Engineer: The target is PCu(A)C, a copper chaperone from Methylobacillus.

Its sequence is: MKHICLSLLLLCSLHAQAEVTIVEPWVRTTAPGQKVAAGYARIVSDKDVVLVSASSSHADKVEVHEMLMDDGIMKMRPLQRLELKANTPVELKPSGAHLMLIGIKSPVKVGDAIPLTLVFEDGQAVQESVSAVFNGRAVSHQGMEHHAH

The starting design is an 83-residue minibinder: PNLLAELLEFLLRQFRPEDRPKLRKAFDRFVEELKEARKTGEEEAAVNRFYRRLNKIMEGYSEKEKFIIYEKVPDVMGEYLSQ

In silico complex, binder last:
């Protein structure tokens, strides 16, 4: 005996989920004495979603920040919401928007596996958690990431 | 137009005015050490010594102020060392 309610629940569940891909995730290796770290990736979703929060067991907290120039001085400020349009990649990159890992538990070295969890919210206010491993990388791997300015 | 000169100009603007003489001295030392380190493949050690000197200058700075420095230095060094 099958109930119509069970079939409707399965259909709603399949329809509600966005597919979010975190492409080339990495964390920059840290300098001596550095207490914060930067996480980078390219993020693609098949549906319109908003990145509403992030966390890592390697840090006290994770925030999305963006860089801005104010009277010749580089500053940064938190982004409360990062919008992802369907099938349009969003770049988290040096000198742009990035994940700021605040209060890191230990220095980040080349090859370290830094787990992050990102929470996305769709137009129906349904939230989905996506986890990825951000590997430690030194600066020298790609020059194009430095040409954002 | 050289990358190290642009880095120094950026750093001078970011640092508090009272710390700029210390920064300039640390930067001049860094450039000298970097030139020698490139001959032997020891650039990482030269960069780490520079960070340690910067950290002493920035002891009273906020984590956000320091983070901007920690981001800019590797950006420039990655491009500089790829040449």
């Amino acid at each position: 005996m099958k109930h119509i309610c069970l079939s409707l629940l399965l259909l709603c569940s399949l329809h509600a989920q966005a597919e979010v891909t975190i492409v080339e995730p990495w964390v920059r290796t840290t300098a001596p004495g550095q207490k914060v770290a930067a996480g980078y990736a390219r993020i693609v979703s098949d549906k319109d979603v908003v990145l509403v929060s992030a966390s890592s067991s390697h840090a006290d907290k994770v925030e999305v920040h963006e860089m801005l120039m104010d009277d010749g001085i580089m500053k940064m400020r938190p982004l409360q919401r990062l919008e992802l349009k369907a099938n349009t990649p969003v770049e988290l990159k040096p000198s742009g928007a990035h994940l700021m890992l605040i209060g890191i538990k230990s220095p980040v070295k080349v090859g370290d596996a830094i787990p992050l969890t990102l929470v996305f919210e769709d137009g129906q206010a349904v939230q989905e958690s996506v986890s990825a491993v951000f590997n430690g990388r030194a600066v020298s791997h790609q020059g194009m990431e430095h040409h954002a300015h | 137009p050289n990358l190290l000169a642009e880095l120094l100009e950026f750093l001078l603007r970011q640092f508090r005015p009272e710390d700029r003489p210390k920064l300039r001295k640390a930067f001049d030392r860094f450039v000298e050490e970097l030139k020698e380190a490139r001959k032997t493949g020891e650039e990482e050690a030269a960069v780490n010594r520079f960070y340690r000197r910067l950290n002493k200058i920035m002891e009273g700075y906020s984590e956000k102020e320091k983070f901007i420095i920690y981001e800019k230095v590797p950006d420039v060094m990655g491009e500089y060392l790829s040449q």

Where does it sit?

Analyst: On target strands rich in methionine, including M67, M74, M76 and M100, and on neighboring loops around P32 and G72. Binder helix 4 makes most of the contacts, with help from helices 1 and 3. All structures and outcomes here come from computation, not from experiment. Each variant is compared with the baseline, the best design so far, and a mutation is kept only if it improves on it.

Engineer: What does F67->Y do, in helix 4?

Analyst: It scores below the baseline. Binder F67 rests against target V36, A38, M76, H98 and M100, whereas the tyrosine variant has no reliable pose. This mostly nonpolar patch may be a poor home for a hydroxyl.

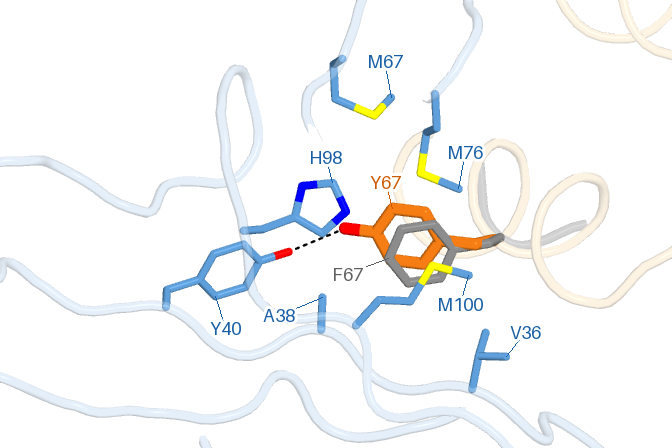
F67->Y is shown with the old side chain in gray, the new one in orange, and target residues including V36, M76 and M100 in blue. These views use one predicted model apiece and draw its polar contacts as dashes; the text goes by what most predictions agree on, which may be fewer bonds.

Engineer: And F67->Q?

Analyst: The predicted effect is strongly negative, and the binder's placement is uncertain. Glutamine is polar and lacks the ring, so it probably covers that patch poorly.

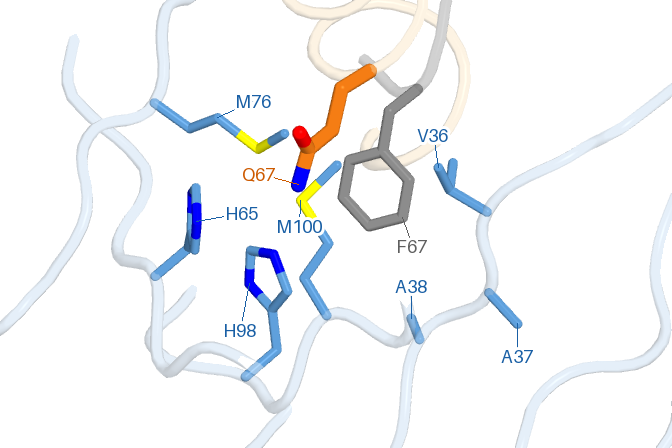
F67->Q is laid onto the baseline's pose beside target V36, M76 and M100.

Engineer: What about D75->A, further along that helix?

Analyst: It underperforms in silico. Binder D75 forms a salt bridge with target R28, which alanine cannot do. No dependable pose emerges, so the charge pair may help steady the starting arrangement.

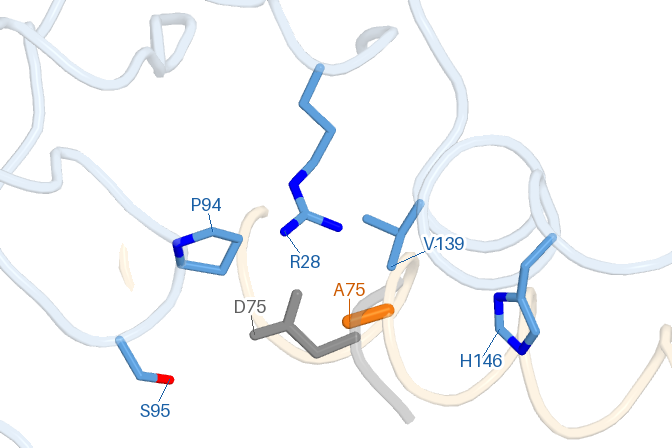
D75->A appears with target R28, P94 and S95.

Engineer: How does N48->L fare, in helix 3?

Analyst: It is predicted to be harmless, but brings no gain and is not kept. Both side chains lean on target P32, a contact that seems indifferent to polarity.

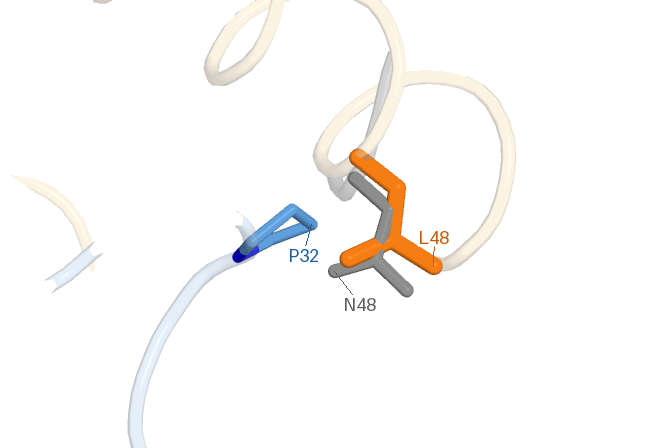
N48->L is shown beside target P32.

Engineer: And Q14->W, in helix 1?

Analyst: That variant is expected to be a weaker binder. Binder Q14 lies against target M74, while the tryptophan variant cannot be placed with confidence. The bulky ring may not fit there.

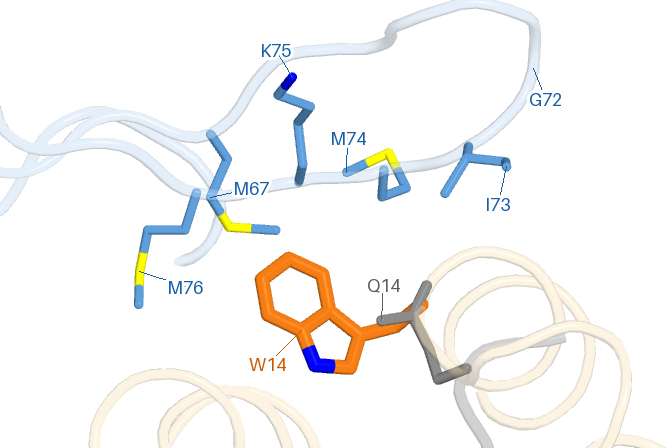
Q14->W is drawn with target G72, I73 and M74.

Engineer: What happens with I68->T, in helix 4?

Analyst: The mutation is predicted to be harmful. Binder I68 presses on target M74 and K75, and with threonine the pose is uncertain. A smaller, more polar side chain probably makes a poorer partner for methionine.

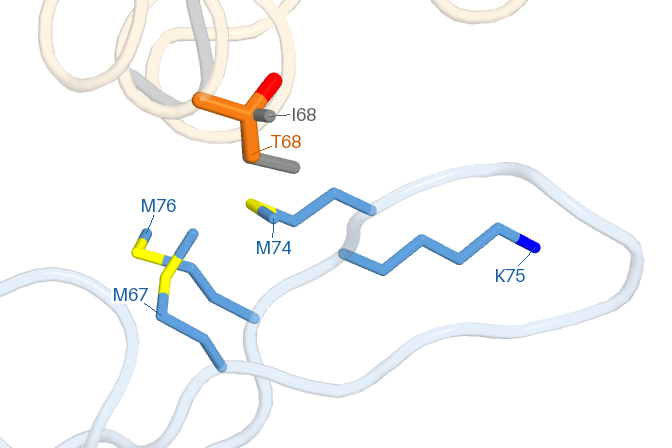
I68->T appears with target M74, K75 and M76.

Engineer: And E71->N, a turn further on?

Analyst: It scores level with the baseline, which stays. Binder E71 has a salt bridge to target R28, a hydrogen bond to Y40 and contact with M67. Asparagine only grazes R28, A38 and Y40, suggesting that glutamate's interactions bring little net benefit.

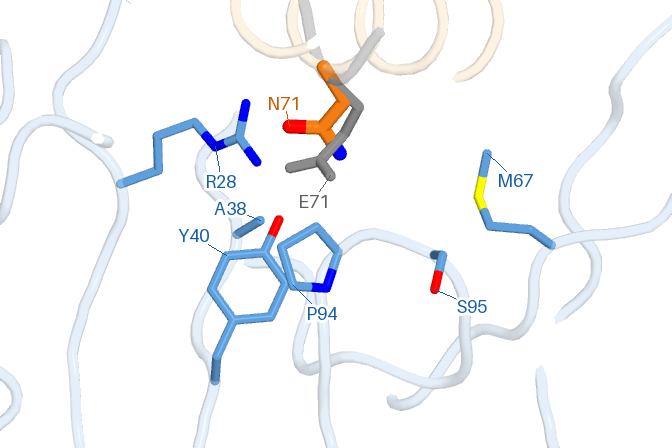
E71->N is shown with target R28, A38 and Y40.

Engineer: What does I68->A do?

Analyst: It scores far below the baseline and yields no trustworthy pose. Alanine likely cannot reach target M74 and K75 as isoleucine does. Taken with threonine, this points to a need for nonpolar bulk.

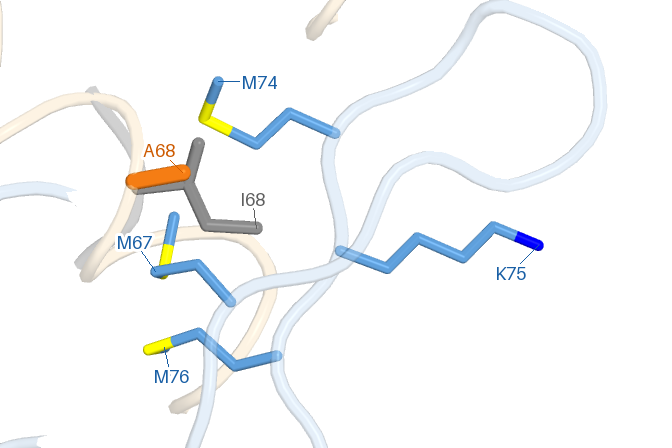
I68->A is drawn beside target M74, K75 and M76.

Engineer: What about K64->F, also in helix 4?

Analyst: It outperforms the baseline by a wide margin in silico and replaces it. Lysine touches target H65 and M76. Phenylalanine keeps both and adds I102, plausibly because a ring suits this largely hydrophobic surface better than a charge does.

The pose shifts too. Binder F10 reaches target M69, while binder R13 and Y70 hydrogen-bond to the target backbone at D71 and P32, respectively. Binder N48 leaves P32, F67 leaves H98, and D75 loses its salt bridge to R28. The gain may therefore reflect the whole rearrangement.

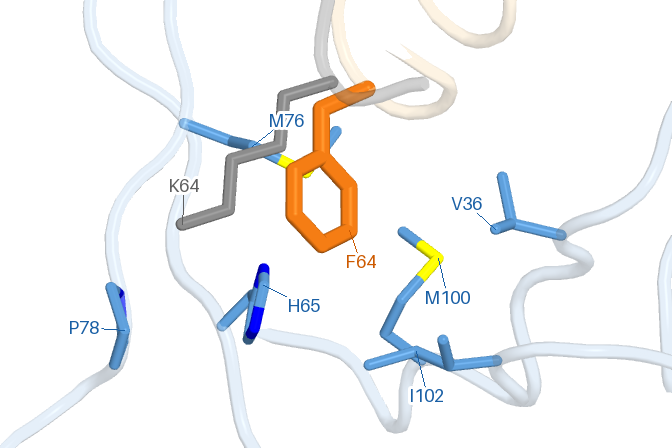
K64->F appears with target H65, M76 and I102.

Engineer: With F64 in place, what does G78->Y do?

Analyst: The predicted effect is neutral, so it is not kept. This helix 4 glycine only brushes target Q142, G143 and M144. Tyrosine rests on target H141, but binder R13 loses its bond to D71, and the changes may offset each other.

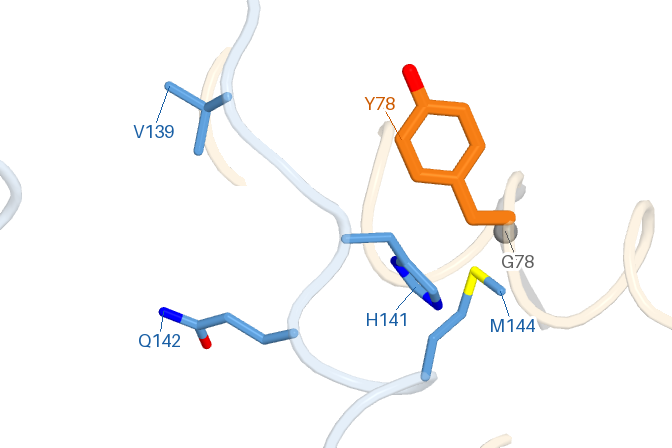
G78->Y is shown with target H141, Q142 and M144.

Engineer: And E79->S next door?

Analyst: It scores about the same, and the baseline stands. Glutamate hardly reaches target Q142, and serine has no lasting contact. Binder E71 also loses its hydrogen bond to target Y40, at no apparent cost.

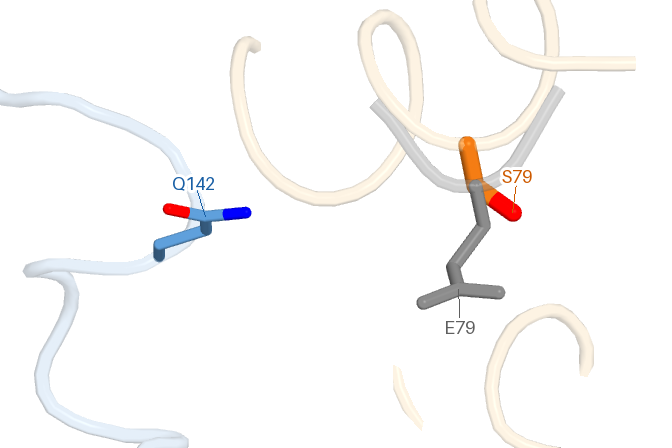
E79->S is drawn beside target Q142.

Engineer: How does F67->Y fare on this baseline?

Analyst: It underperforms in silico again. Tyrosine retains the contacts with target V36, A38, M76 and M100 and adds a hydrogen bond to Y40. However, binder E71 loses its own bond to Y40, and binder Y70 loses its bond to P32. A new hydrogen bond can come at the expense of others.

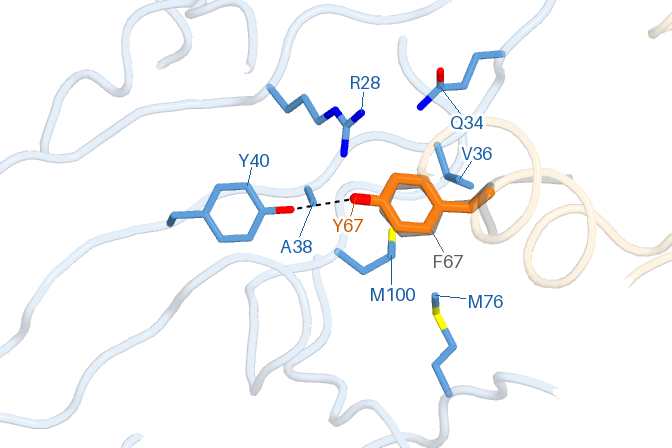
F67->Y appears with target A38, Y40, M76 and M100.

Engineer: What about E71->S?

Analyst: It is predicted to be helpful, and joins F64 in the baseline. Serine keeps the backbone hydrogen bond to target R28, giving up the salt bridge and packing there and the bond to Y40. Stripping water from a carboxylate is costly, and those contacts may not repay it. Since asparagine only ties in the earlier pose, small size may matter too.

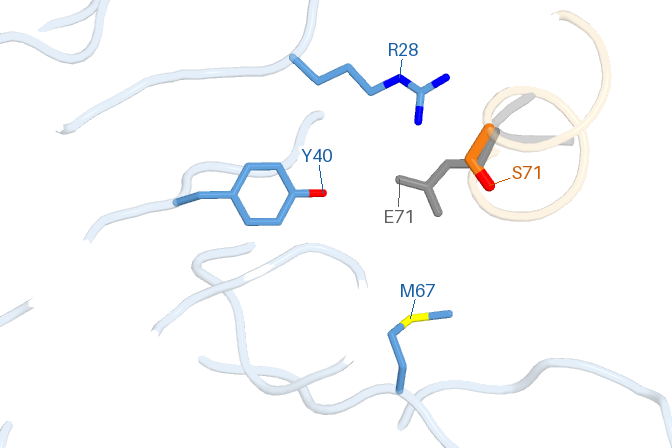
E71->S is shown with target R28, Y40 and M67.

Engineer: And Y51->H, in helix 3?

Analyst: The predicted effect is negative. Tyrosine covers target A31 and P32, while histidine holds no steady contact. Binder Y70 also leaves target G33. New contacts from binder E63 to the target's K35 backbone and from D75 to H141 apparently do not compensate.

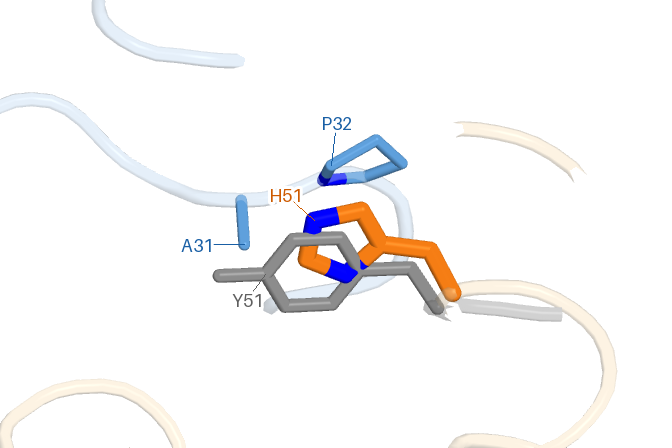
Y51->H is drawn with target A31 and P32.

Engineer: What does Y51->I do there?

Analyst: It is expected to give a much weaker binder. Isoleucine keeps target A31 but misses P32. Although binder D75 regains its salt bridge to R28, binder F10, Q14 and I68 lose contacts with target M69, G72 and M76, respectively. Both variants suggest that the proline is best met by a large aromatic face.

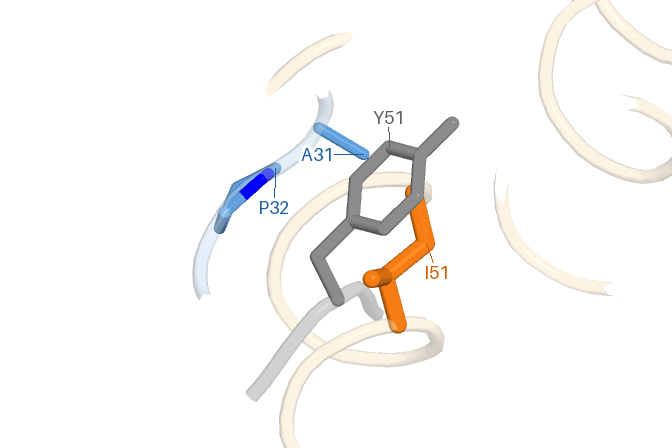
Y51->I appears beside target A31 and P32.

Engineer: How about R13->E, in helix 1?

Analyst: It scores far below the baseline, with no reliable pose. Binder R13 now only skims target D71, G72 and I73, so its contacts do not explain so large a drop. Repulsion between the new glutamate and D71 is one possibility.

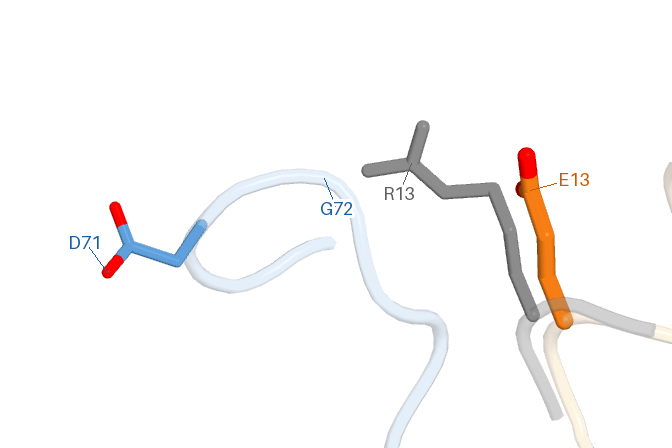
R13->E is shown with target D71 and G72.

Engineer: And E63->S, in helix 4?

Analyst: It is predicted to be very harmful. Glutamate lies along target K35 and V36, while serine reaches only V36. Binder Q14 loses its bond to target G72, and binder Y70 loses its bond to P32 and contact with G33. A long acidic side chain beside the lysine may help seat the whole binder.

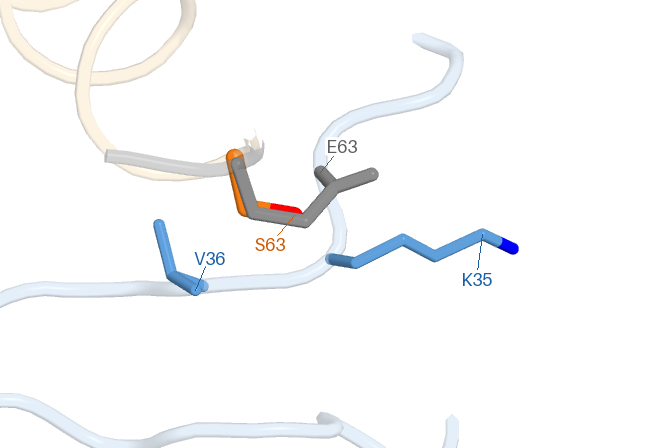
E63->S is drawn with target K35 and V36.

Engineer: What does N48->E do, in helix 3?

Analyst: It makes no real difference in silico and is not kept. Neither side chain has a persistent target contact in this pose.

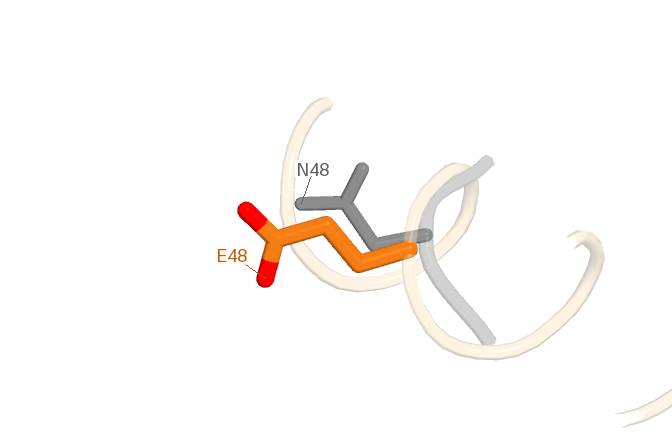
N48->E is shown with no target residue near enough to draw.

Engineer: And Q14->L, in helix 1?

Analyst: The predicted effect is strongly negative. Binder Q14 now hydrogen-bonds to the target backbone at G72 and M74, and the leucine variant has no dependable pose. With tryptophan also faring poorly, the amide seems important here.

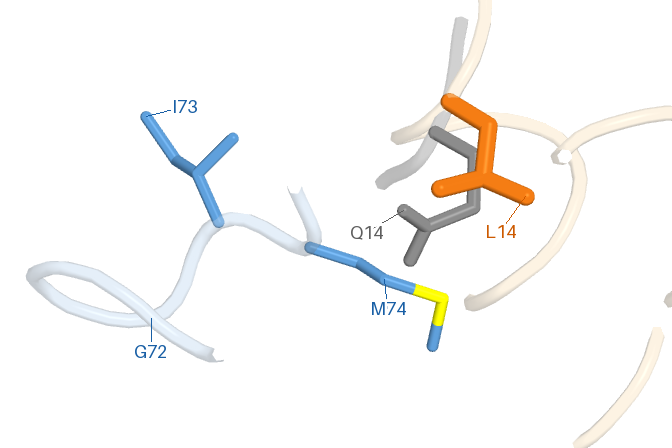
Q14->L appears with target G72, I73 and M74.

Engineer: Which design comes out best overall?

Analyst: The one carrying K64->F and E71->S, which scores far above the start and has a confidently predicted interface.

Its sequence is: PNLLAELLEFLLRQFRPEDRPKLRKAFDRFVEELKEARKTGEEEAAVNRFYRRLNKIMEGYSEFEKFIIYSKVPDVMGEYLSQ

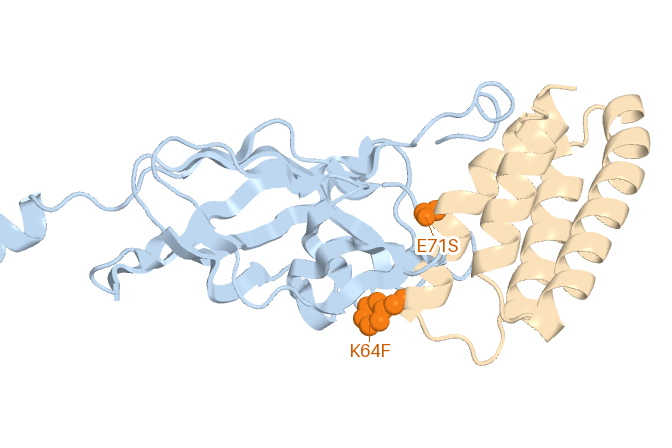
The final complex shows the target in pale blue and the binder in pale orange, with the side chains from K64->F and E71->S as orange spheres.

Engineer: So what does this target want from a binder?

Analyst: The predictions favor a hydrophobic face on helix 4: phenylalanine at 64 against target H65, M76 and I102, phenylalanine at 67 against A38, M76 and M100, and isoleucine at 68 over M67, M74 and M76. At binder position 71 they prefer a small serine to glutamate, despite the lost salt bridge.

Around that core, they favor binder Y51 on target P32, with binder N55 and Y70 bonding to that proline's backbone. They also favor the amide of binder Q14 at the target's G72 and M74 backbone, and the long side chain of binder E63 beside target K35.

They argue against shrinking or adding polarity at binder positions 67 and 68, replacing the tyrosine at 51, shortening 63, and placing a hydrophobic residue at 14 or an acid at 13. Positions 48, 78 and 79 tolerate the mutations tried, with no predicted gain.